Side-chain replacements in a nanobody against an archaeal SCP2 domain

The surface this nanobody covers is a patch of helices, loops and a short stretch of strand, where leucines and a proline lie among lysines and an arginine. It belongs to an SCP2 domain-containing protein from Candidatus Bathyarchaeota. All structures and binding effects described here are computed predictions, and none is a measurement.

Target sequence: MAFQERFESGVARFNKKVRESREILEVLEEYDGRSITLKVTDDTVYVFKIGREGLSLEVSPANPLEDMYLETSSQVLRRMLDEKKLNPTDLLLGKIKWRNISLKEVSIVKRLLEA

Starting nanobody: QVQLVESGGGLVRPGGSLRLSCAASGSTISEYIMGWYRQAPGKQRELVAVILSEDFIYYADSVKGRFTISRDNAKNAVYLQMNSLKPEDTAVYYCNAIPINDSSVQYWGQGTQVTVSS

Predicted structure:
């Protein structure tokens, strides 16, 4: 669970900022009840559940939800987190894989990463 | 399955401008990563620009500030505005489409020639 503490801190920071932005609240209301599953191929699975008041994190759930999904390695993920940047070339080279996601929803993931 | 057809290439003098168009058919491009690549004779195909959304665009360093990629999902098209063209921009330009949910699949157009010469 190489990223658990980092994700818990990021979620806490995001959730604090949500109360300060009507634009973010409107997006969360639209996506209430949805989830983002992040599979880290050489670590574990992280599930971010979306609610009207913010995100919640589940680490290594027994039955991950099949909703929005992305998959990457710990090396690529660490670079994205350190740089706070979703690099399109990683998408083009297949270093990040997506399922059940729209391009609009990729923008939500990008905002979460860069916040 | 998507079919891509590029147009708008041609001969232009250094410092000139061209606008390339990529018309897509067979599928809507709204959930595709769209891009432009180029290949000069004897060289490897290289990435020029890619667009996911208006706020999620990448440019190669060699074209940054001179080229602008855009998409129009209603017209099922992608564009490349090329300004301040240089002789080293001479290449065949290809439109590329990758489904966001299956990056192992890529679709390519046949290309359009851009020649920058005096």
């Amino acid at each position: 669970m190489a990223f658990q503490e980092r994700f818990e801190s990021g979620v806490a920071r995001f959730n604090k900022k949500v109360r300060e932005s009507r634009e973010i609240l409107e997006v969360l209301e639209e996506y209430d009840g949805r989830s983002i599953t992040l599979k880290v191929t050489d670590d574990t699975v992280y599930v971010f559940k979306i609610g009207r008041e913010g995100l919640s994190l589940e680490v290594s759930p027994a039955n991950p939800l099949e909703d929005m999904y992305l998959e990457t390695s710990s090396q690529v993920l660490r670079r994205m987190l350190d740089e706070k940047k979703l690099n399109p070339t990683d998408l083009l080279l297949g270093k990040i894989k997506w399922r059940n996601i729209s391009l609009k929803e990729v923008s939500i993931v990008k905002r979460l990463l860069e916040a | 399955q998507v079919q891509l057809v590029e147009s708008g290439g041609g001969l232009v003098r250094p410092g000139g401008s061209l606008r390339l168009s990529c018309a897509a058919s067979g599928s809507t491009i709204s959930e595709y990563i769209m891009g432009w690549y180029r290949q000069a004779p004897g060289k490897q195909r290289e990435l020029v620009a890619v667009i996911l959304s208006e706020d999620f665009i990448y440019y190669a360093d060699s074209v940054k500030g001179r080229f602008t990629i855009s998409r129009d999902n209603a017209k099922n098209a992608v564009y490349l505005q090329m300004n301040s063209l240089k002789p080293e921009d001479t290449a065949v330009y290809y439109c590329n489409a990758i489904p966001i949910n299956d990056s192992s699949v890529q679709y390519w157009g046949q290309g359009t020639q851009v020649t920058v010469s005096s």

Residues are numbered sequentially along each chain, without an antibody numbering scheme. Each round alters the nanobody and is compared with the parent sequence, meaning the best design so far.

Q: Round 1 combines Ile33Leu in CDR1 with Leu52Phe and Phe56Leu in CDR2. How does it fare?

A: It is predicted to bind far worse. In the parent, Ile33 rests on target Leu91, Leu52 on target Pro88 and Leu103, and Phe56 on target Leu86, Pro88, Val106 and Lys110. The variant cannot be placed reliably. All three positions stay hydrophobic, so shape may matter, though no single replacement can be blamed.

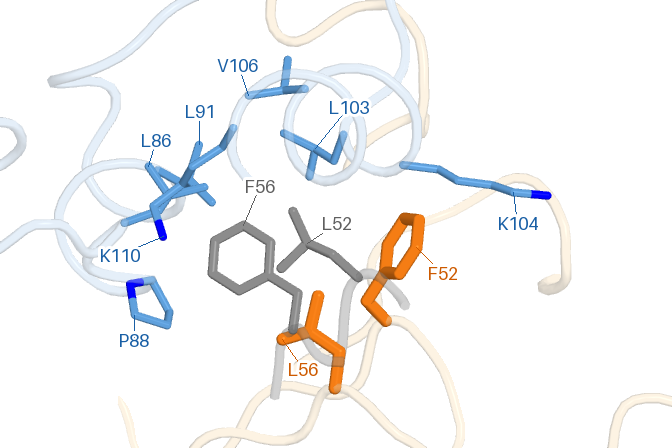
Leu52Phe and Phe56Leu near target Leu86, Pro88 and Leu103, with old side chains gray, new ones orange and target residues blue. Here and below, any dashes link polar atoms that lie close in one sampled model; the text follows the consensus of the predictions, so the two can differ.

Q: What follows from Val50Trp and Asp55Ser in CDR2, plus Asn101Ile in CDR3?

A: The variant scores far below the parent, with no dependable binding position. Val50 normally meets target Leu92, and the Asp55 backbone hydrogen-bonds to target Lys110. Binder Asn101 lies against target Arg99 and Ile101 and hydrogen-bonds to the backbone of target Asn100 and Ile101. An isoleucine side chain cannot make such bonds, but the other replacements may also contribute.

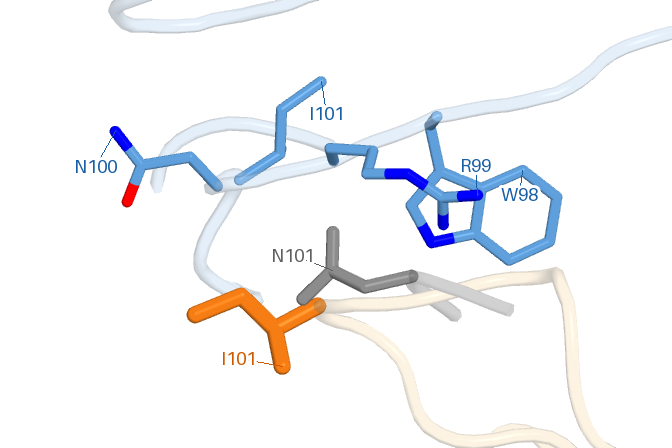
Asn101Ile beside target Trp98, Arg99, Asn100 and Ile101.

Q: Round 3 tries Asp55Glu with Ile100Val and Asn101Arg in CDR3. What is the result?

A: A far weaker binder is expected, and its placement is uncertain. Binder Ile100 sits against target Trp98, Leu103 and Val106, where valine would offer less hydrophobic surface. Glutamate keeps the charge at 55, while arginine removes the amide at 101. This round cannot separate their effects.

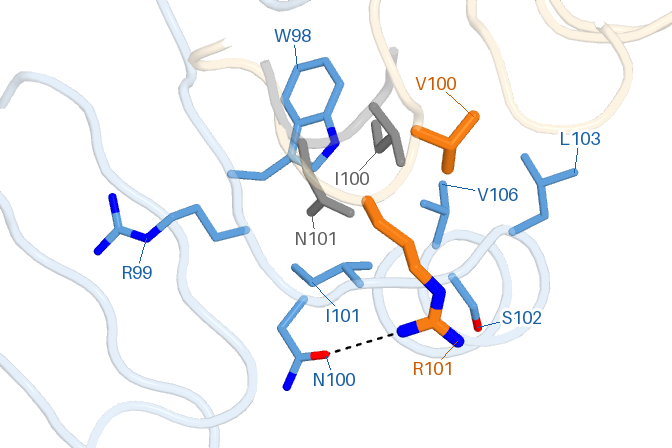
Ile100Val and Asn101Arg near target Trp98, Arg99, Leu103 and Val106.

Q: How do Glu31Leu in CDR1, Asp55Glu and Asn101Ser perform together?

A: The set is computed to be highly unfavorable, yielding no trustworthy complex. The parent's Glu31 lies on target Ser102 and hydrogen-bonds to the backbone of target Leu103. Leucine cannot supply that bond, and serine at 101 may be too short for asparagine's, so two polar anchors are plausibly disturbed at once.

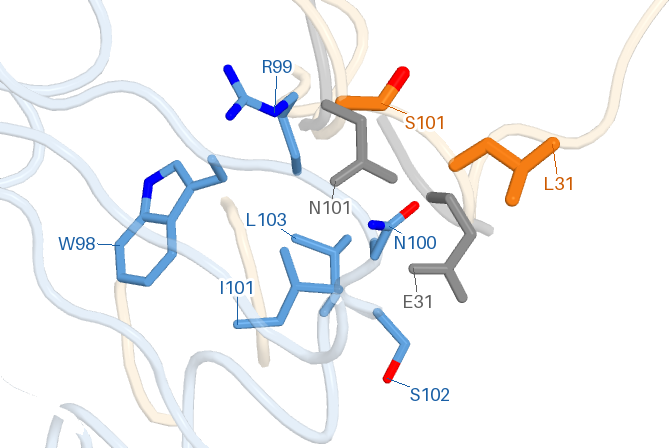
Asn101Ser and Glu31Leu near target residues Trp98 to Leu103, with the variant overlaid on the earlier design's pose.

Q: What does Asn101Arg do alone?

A: It is predicted to bind far worse, again without a settled position. This replacement therefore suffices for a loss like that of round 3. A long, positive side chain probably cannot reproduce the compact amide's bonds to the target backbone, and target Arg99 may repel it.

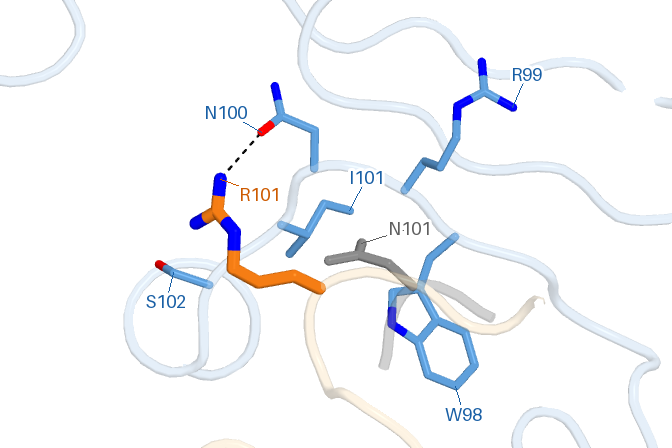
Asn101Arg beside target Arg99, Asn100 and Ile101.

Q: Round 6 makes Glu31Lys. How does it compare?

A: It scores far below the parent, and no reliable interface emerges. Glutamate can accept a hydrogen bond from the backbone NH of target Leu103, whereas lysine's side chain only donates. Neither lysine nor the earlier leucine offers an acceptor, which may be what this site needs.

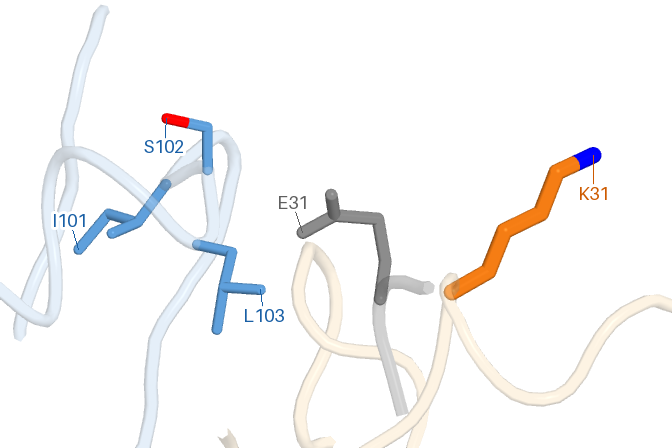
Glu31Lys beside target Ile101, Ser102 and Leu103.

Q: What is the effect of Ser30Trp in CDR1?

A: It is expected to be a far weaker binder, with no convincing placement. Ser30 only grazes target Leu103, so the contacts do not explain the loss. The bulky ring might disturb CDR1 itself.

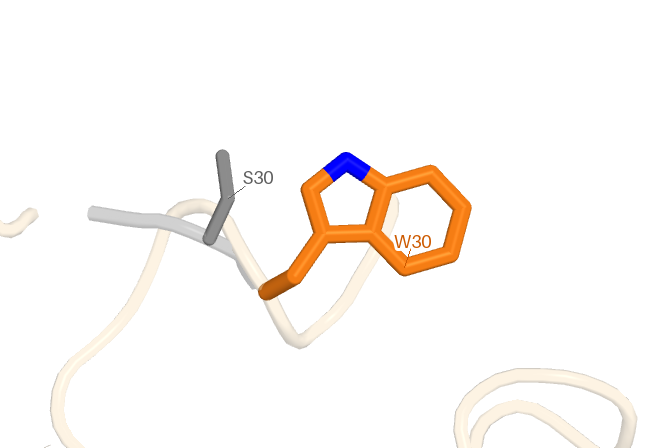
Ser30Trp, with no target residue close enough to be drawn.

Q: Round 8 joins Val50Ile and Tyr58Val in CDR2 with Ile98Phe in CDR3. What happens?

A: The combination is computed to be highly unfavorable, leaving the binding position unresolved. In the parent, binder Val50 and Ile98 both meet target Leu92, while Tyr58 covers target Pro88 and Thr89. Aromatic rings stack well on proline, so losing the tyrosine is one possible cause. The starting nanobody remains the parent.

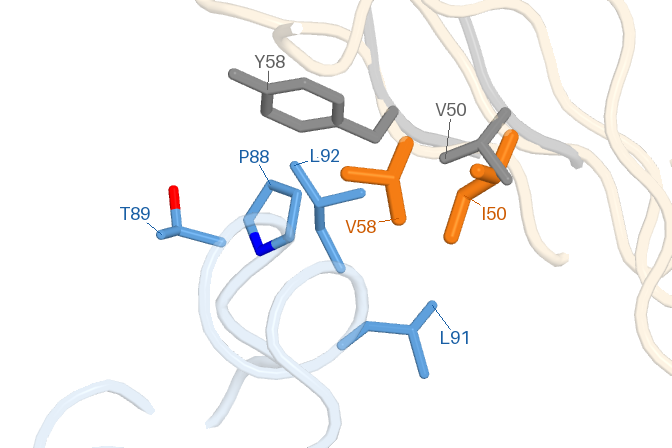
Tyr58Val and Val50Ile near target Pro88, Thr89, Leu91 and Leu92.

Q: How does the nanobody respond to Leu52Ile and Ser53Leu in CDR2 with Ser103Glu in CDR3?

A: It is predicted to bind far better, and all three replacements enter the parent sequence. Ile52 keeps target Pro88 and trades target Leu103 for Leu91. Where Ser53 only brushed target Ser107, Leu53 rests against it and target Leu103. Binder Glu103 replaces serine's glancing contacts by lying on target Gly94 and Lys97 and forming a salt bridge with target Arg99.

Binder Asn101 also gains a backbone hydrogen bond to that arginine, while Phe56 loses target Val106. Added hydrophobic cover and charge pairing are both plausible reasons for the gain, but neither is isolated.

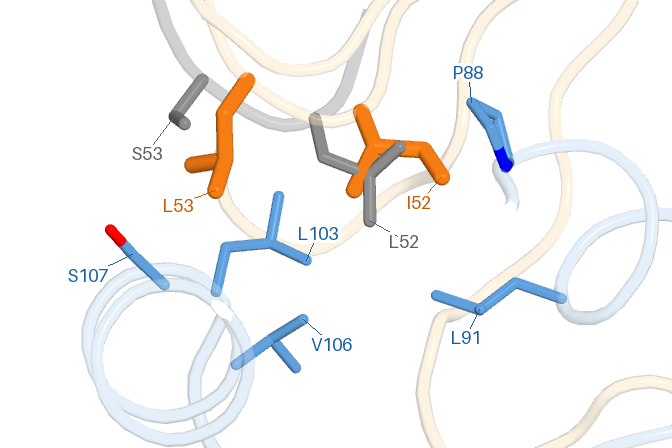
Leu52Ile and Ser53Leu near target Pro88, Leu91, Leu103 and Ser107.

Q: Round 10 tests Ile98Phe by itself. What is the outcome?

A: It scores below the new parent and is set aside. The ring makes fuller contact with target Leu92 than isoleucine does, and binder Asp102 gains a backbone bond with target Trp98. However, Ile52 loses target Leu91, binder Glu103 loses target Lys97, and binder Asn101 loses its backbone bond to target Arg99. The extra bulk seems to shift its neighbors.

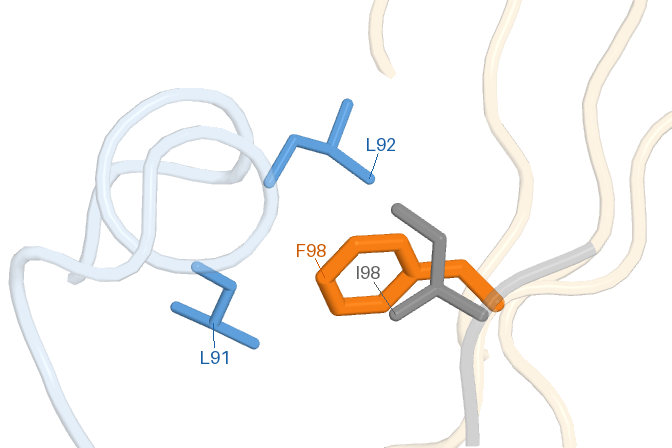
Ile98Phe beside target Leu91 and Leu92.

Q: What comes of Ser30Asp and Tyr32Phe in CDR1, together with Phe56Tyr?

A: The variant scores about level with the parent, which is kept. Positions 30 and 32 still only skim target Leu103. Tyr56 retains target Leu86, Pro88 and Lys110 and adds a hydrogen bond to the Leu86 backbone, but gives up target Asn87 and Leu91. Elsewhere, binder Ile98 settles on target Leu92 and Leu53 leaves target Ser107. Gains and losses may cancel.

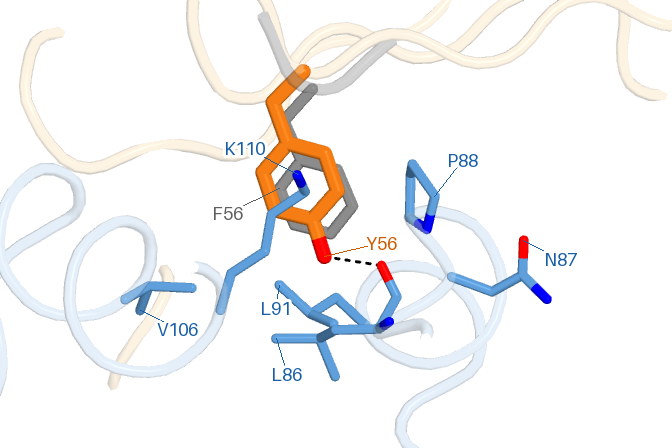
Phe56Tyr among target Leu86, Asn87, Pro88, Leu91 and Lys110.

Q: Round 12 introduces Phe56Pro. How does it do?

A: A far weaker binder is expected. Phenylalanine spans target Leu86, Asn87, Pro88, Leu91 and Lys110, whereas proline makes no lasting contact. Val50 also loses target Leu92, and Ile52 loses target Pro88 and Leu91. New contacts, including a salt bridge from Asp55 to target Lys110, do not compensate. The aromatic ring appears to support much of CDR2's fit, although proline may also distort the loop.

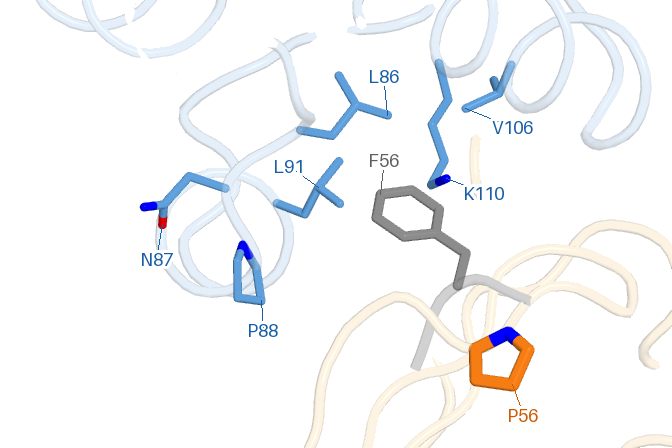
Phe56Pro near target Leu86, Pro88, Leu91 and Lys110.

Q: What difference does Tyr58Trp make?

A: It is predicted to bind about equally well, so tyrosine stays. Either ring covers target Pro88 and Thr89. Binder Ile33 and Tyr37 gain target Leu92 and Val50 gains target Pro88, while Leu53 loses target Ser107 and Phe56 loses target Leu91. An aromatic face seems to matter more here than its exact size.

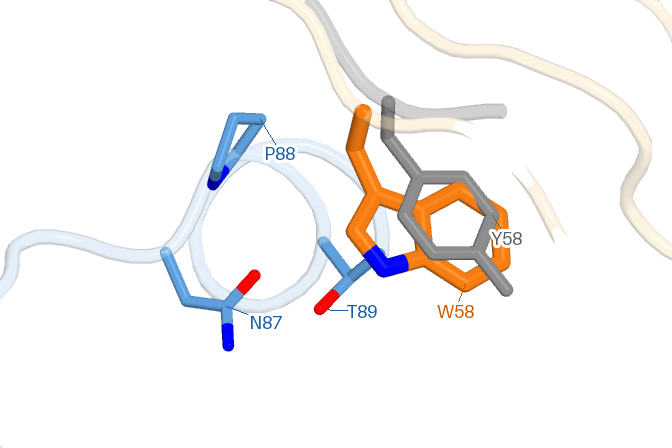
Tyr58Trp beside target Asn87, Pro88 and Thr89.

Q: Round 14 makes Asn101Ser alone. What is the result?

A: It is computed to be unfavorable, and asparagine is retained. Serine keeps no stable contact, giving up the hydrogen bonds to target Arg99, Asn100 and Ile101. Asp55 gains bonds to target Lys110, but other contacts with target Leu91, Leu92 and Lys97 slip. As with arginine and isoleucine, the likely problem is losing an amide of the proper reach.

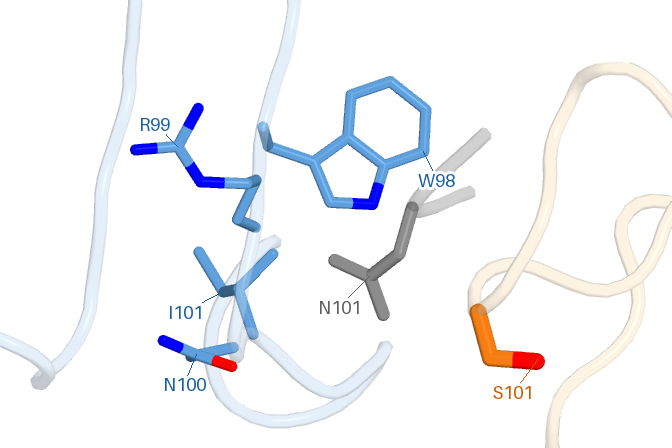
Asn101Ser beside target Arg99, Asn100 and Ile101.

Q: How does Ile33Glu compare with the parent?

A: It is predicted to bind far worse and has no credible placement. Ile33 lies against target Leu91, and burying a charge beside that hydrocarbon side chain is probably costly.

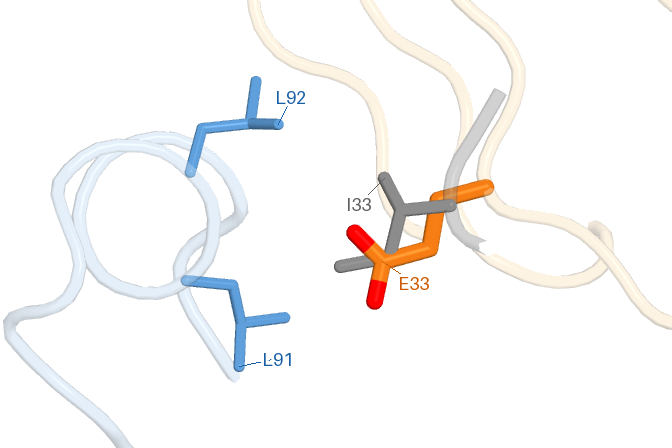
Ile33Glu near target Leu91 and Leu92.

Q: Round 16 makes Val50Leu. How does it fare?

A: It is expected to be a stronger binder and becomes the parent sequence. Valine reaches only target Leu92, while leucine also meets target Pro88. Ile52 gains target Leu103, though framework Leu47 loses target Leu92 and Leu53 loses target Ser107. Leucine's length and branching probably suit this space; isoleucine and tryptophan appear only in poorly scoring combinations, so their own effects are unknown.

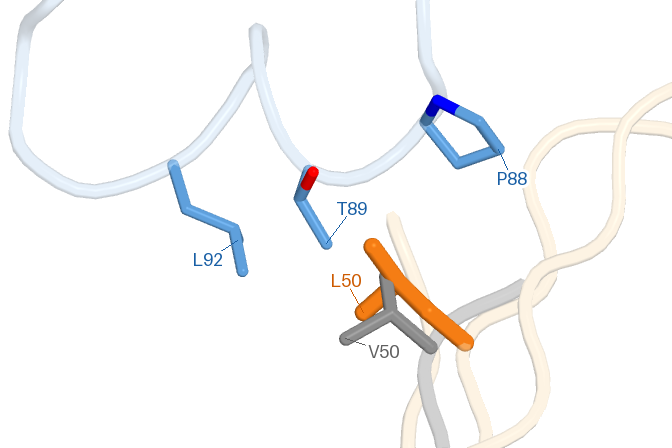
Val50Leu beside target Pro88, Thr89 and Leu92.

The best design overall carries Val50Leu, Leu52Ile, Ser53Leu and Ser103Glu. It is predicted to bind far better than the starting nanobody, with a confidently modelled interface.

Final nanobody: QVQLVESGGGLVRPGGSLRLSCAASGSTISEYIMGWYRQAPGKQRELVALIILEDFIYYADSVKGRFTISRDNAKNAVYLQMNSLKPEDTAVYYCNAIPINDESVQYWGQGTQVTVSS

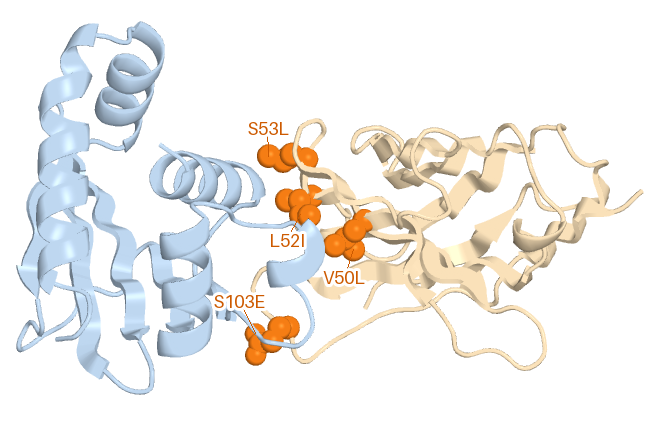
The whole final complex, with the target pale blue, the binder pale orange and side chains that differ from the start as orange spheres.

For this target, the predictions favor aliphatic side chains over the hydrophobic patch: binder Ile33, Leu50, Ile52 and Leu53 across target Pro88, Leu91, Leu92 and Leu103, and binder Ile100 against target Trp98, Leu103 and Val106. They favor aromatic rings at binder positions 56 and 58, around target Pro88. The preferred polar anchors are binder Glu31 and Asn101, both bonding to the target backbone, with binder Glu103 pairing with target Arg99, though its separate contribution is untested.

The predictions argue against positive side chains at binder positions 31 and 101, serine at 101, a negative charge at 33, proline at 56, tryptophan at 30 and phenylalanine at 98.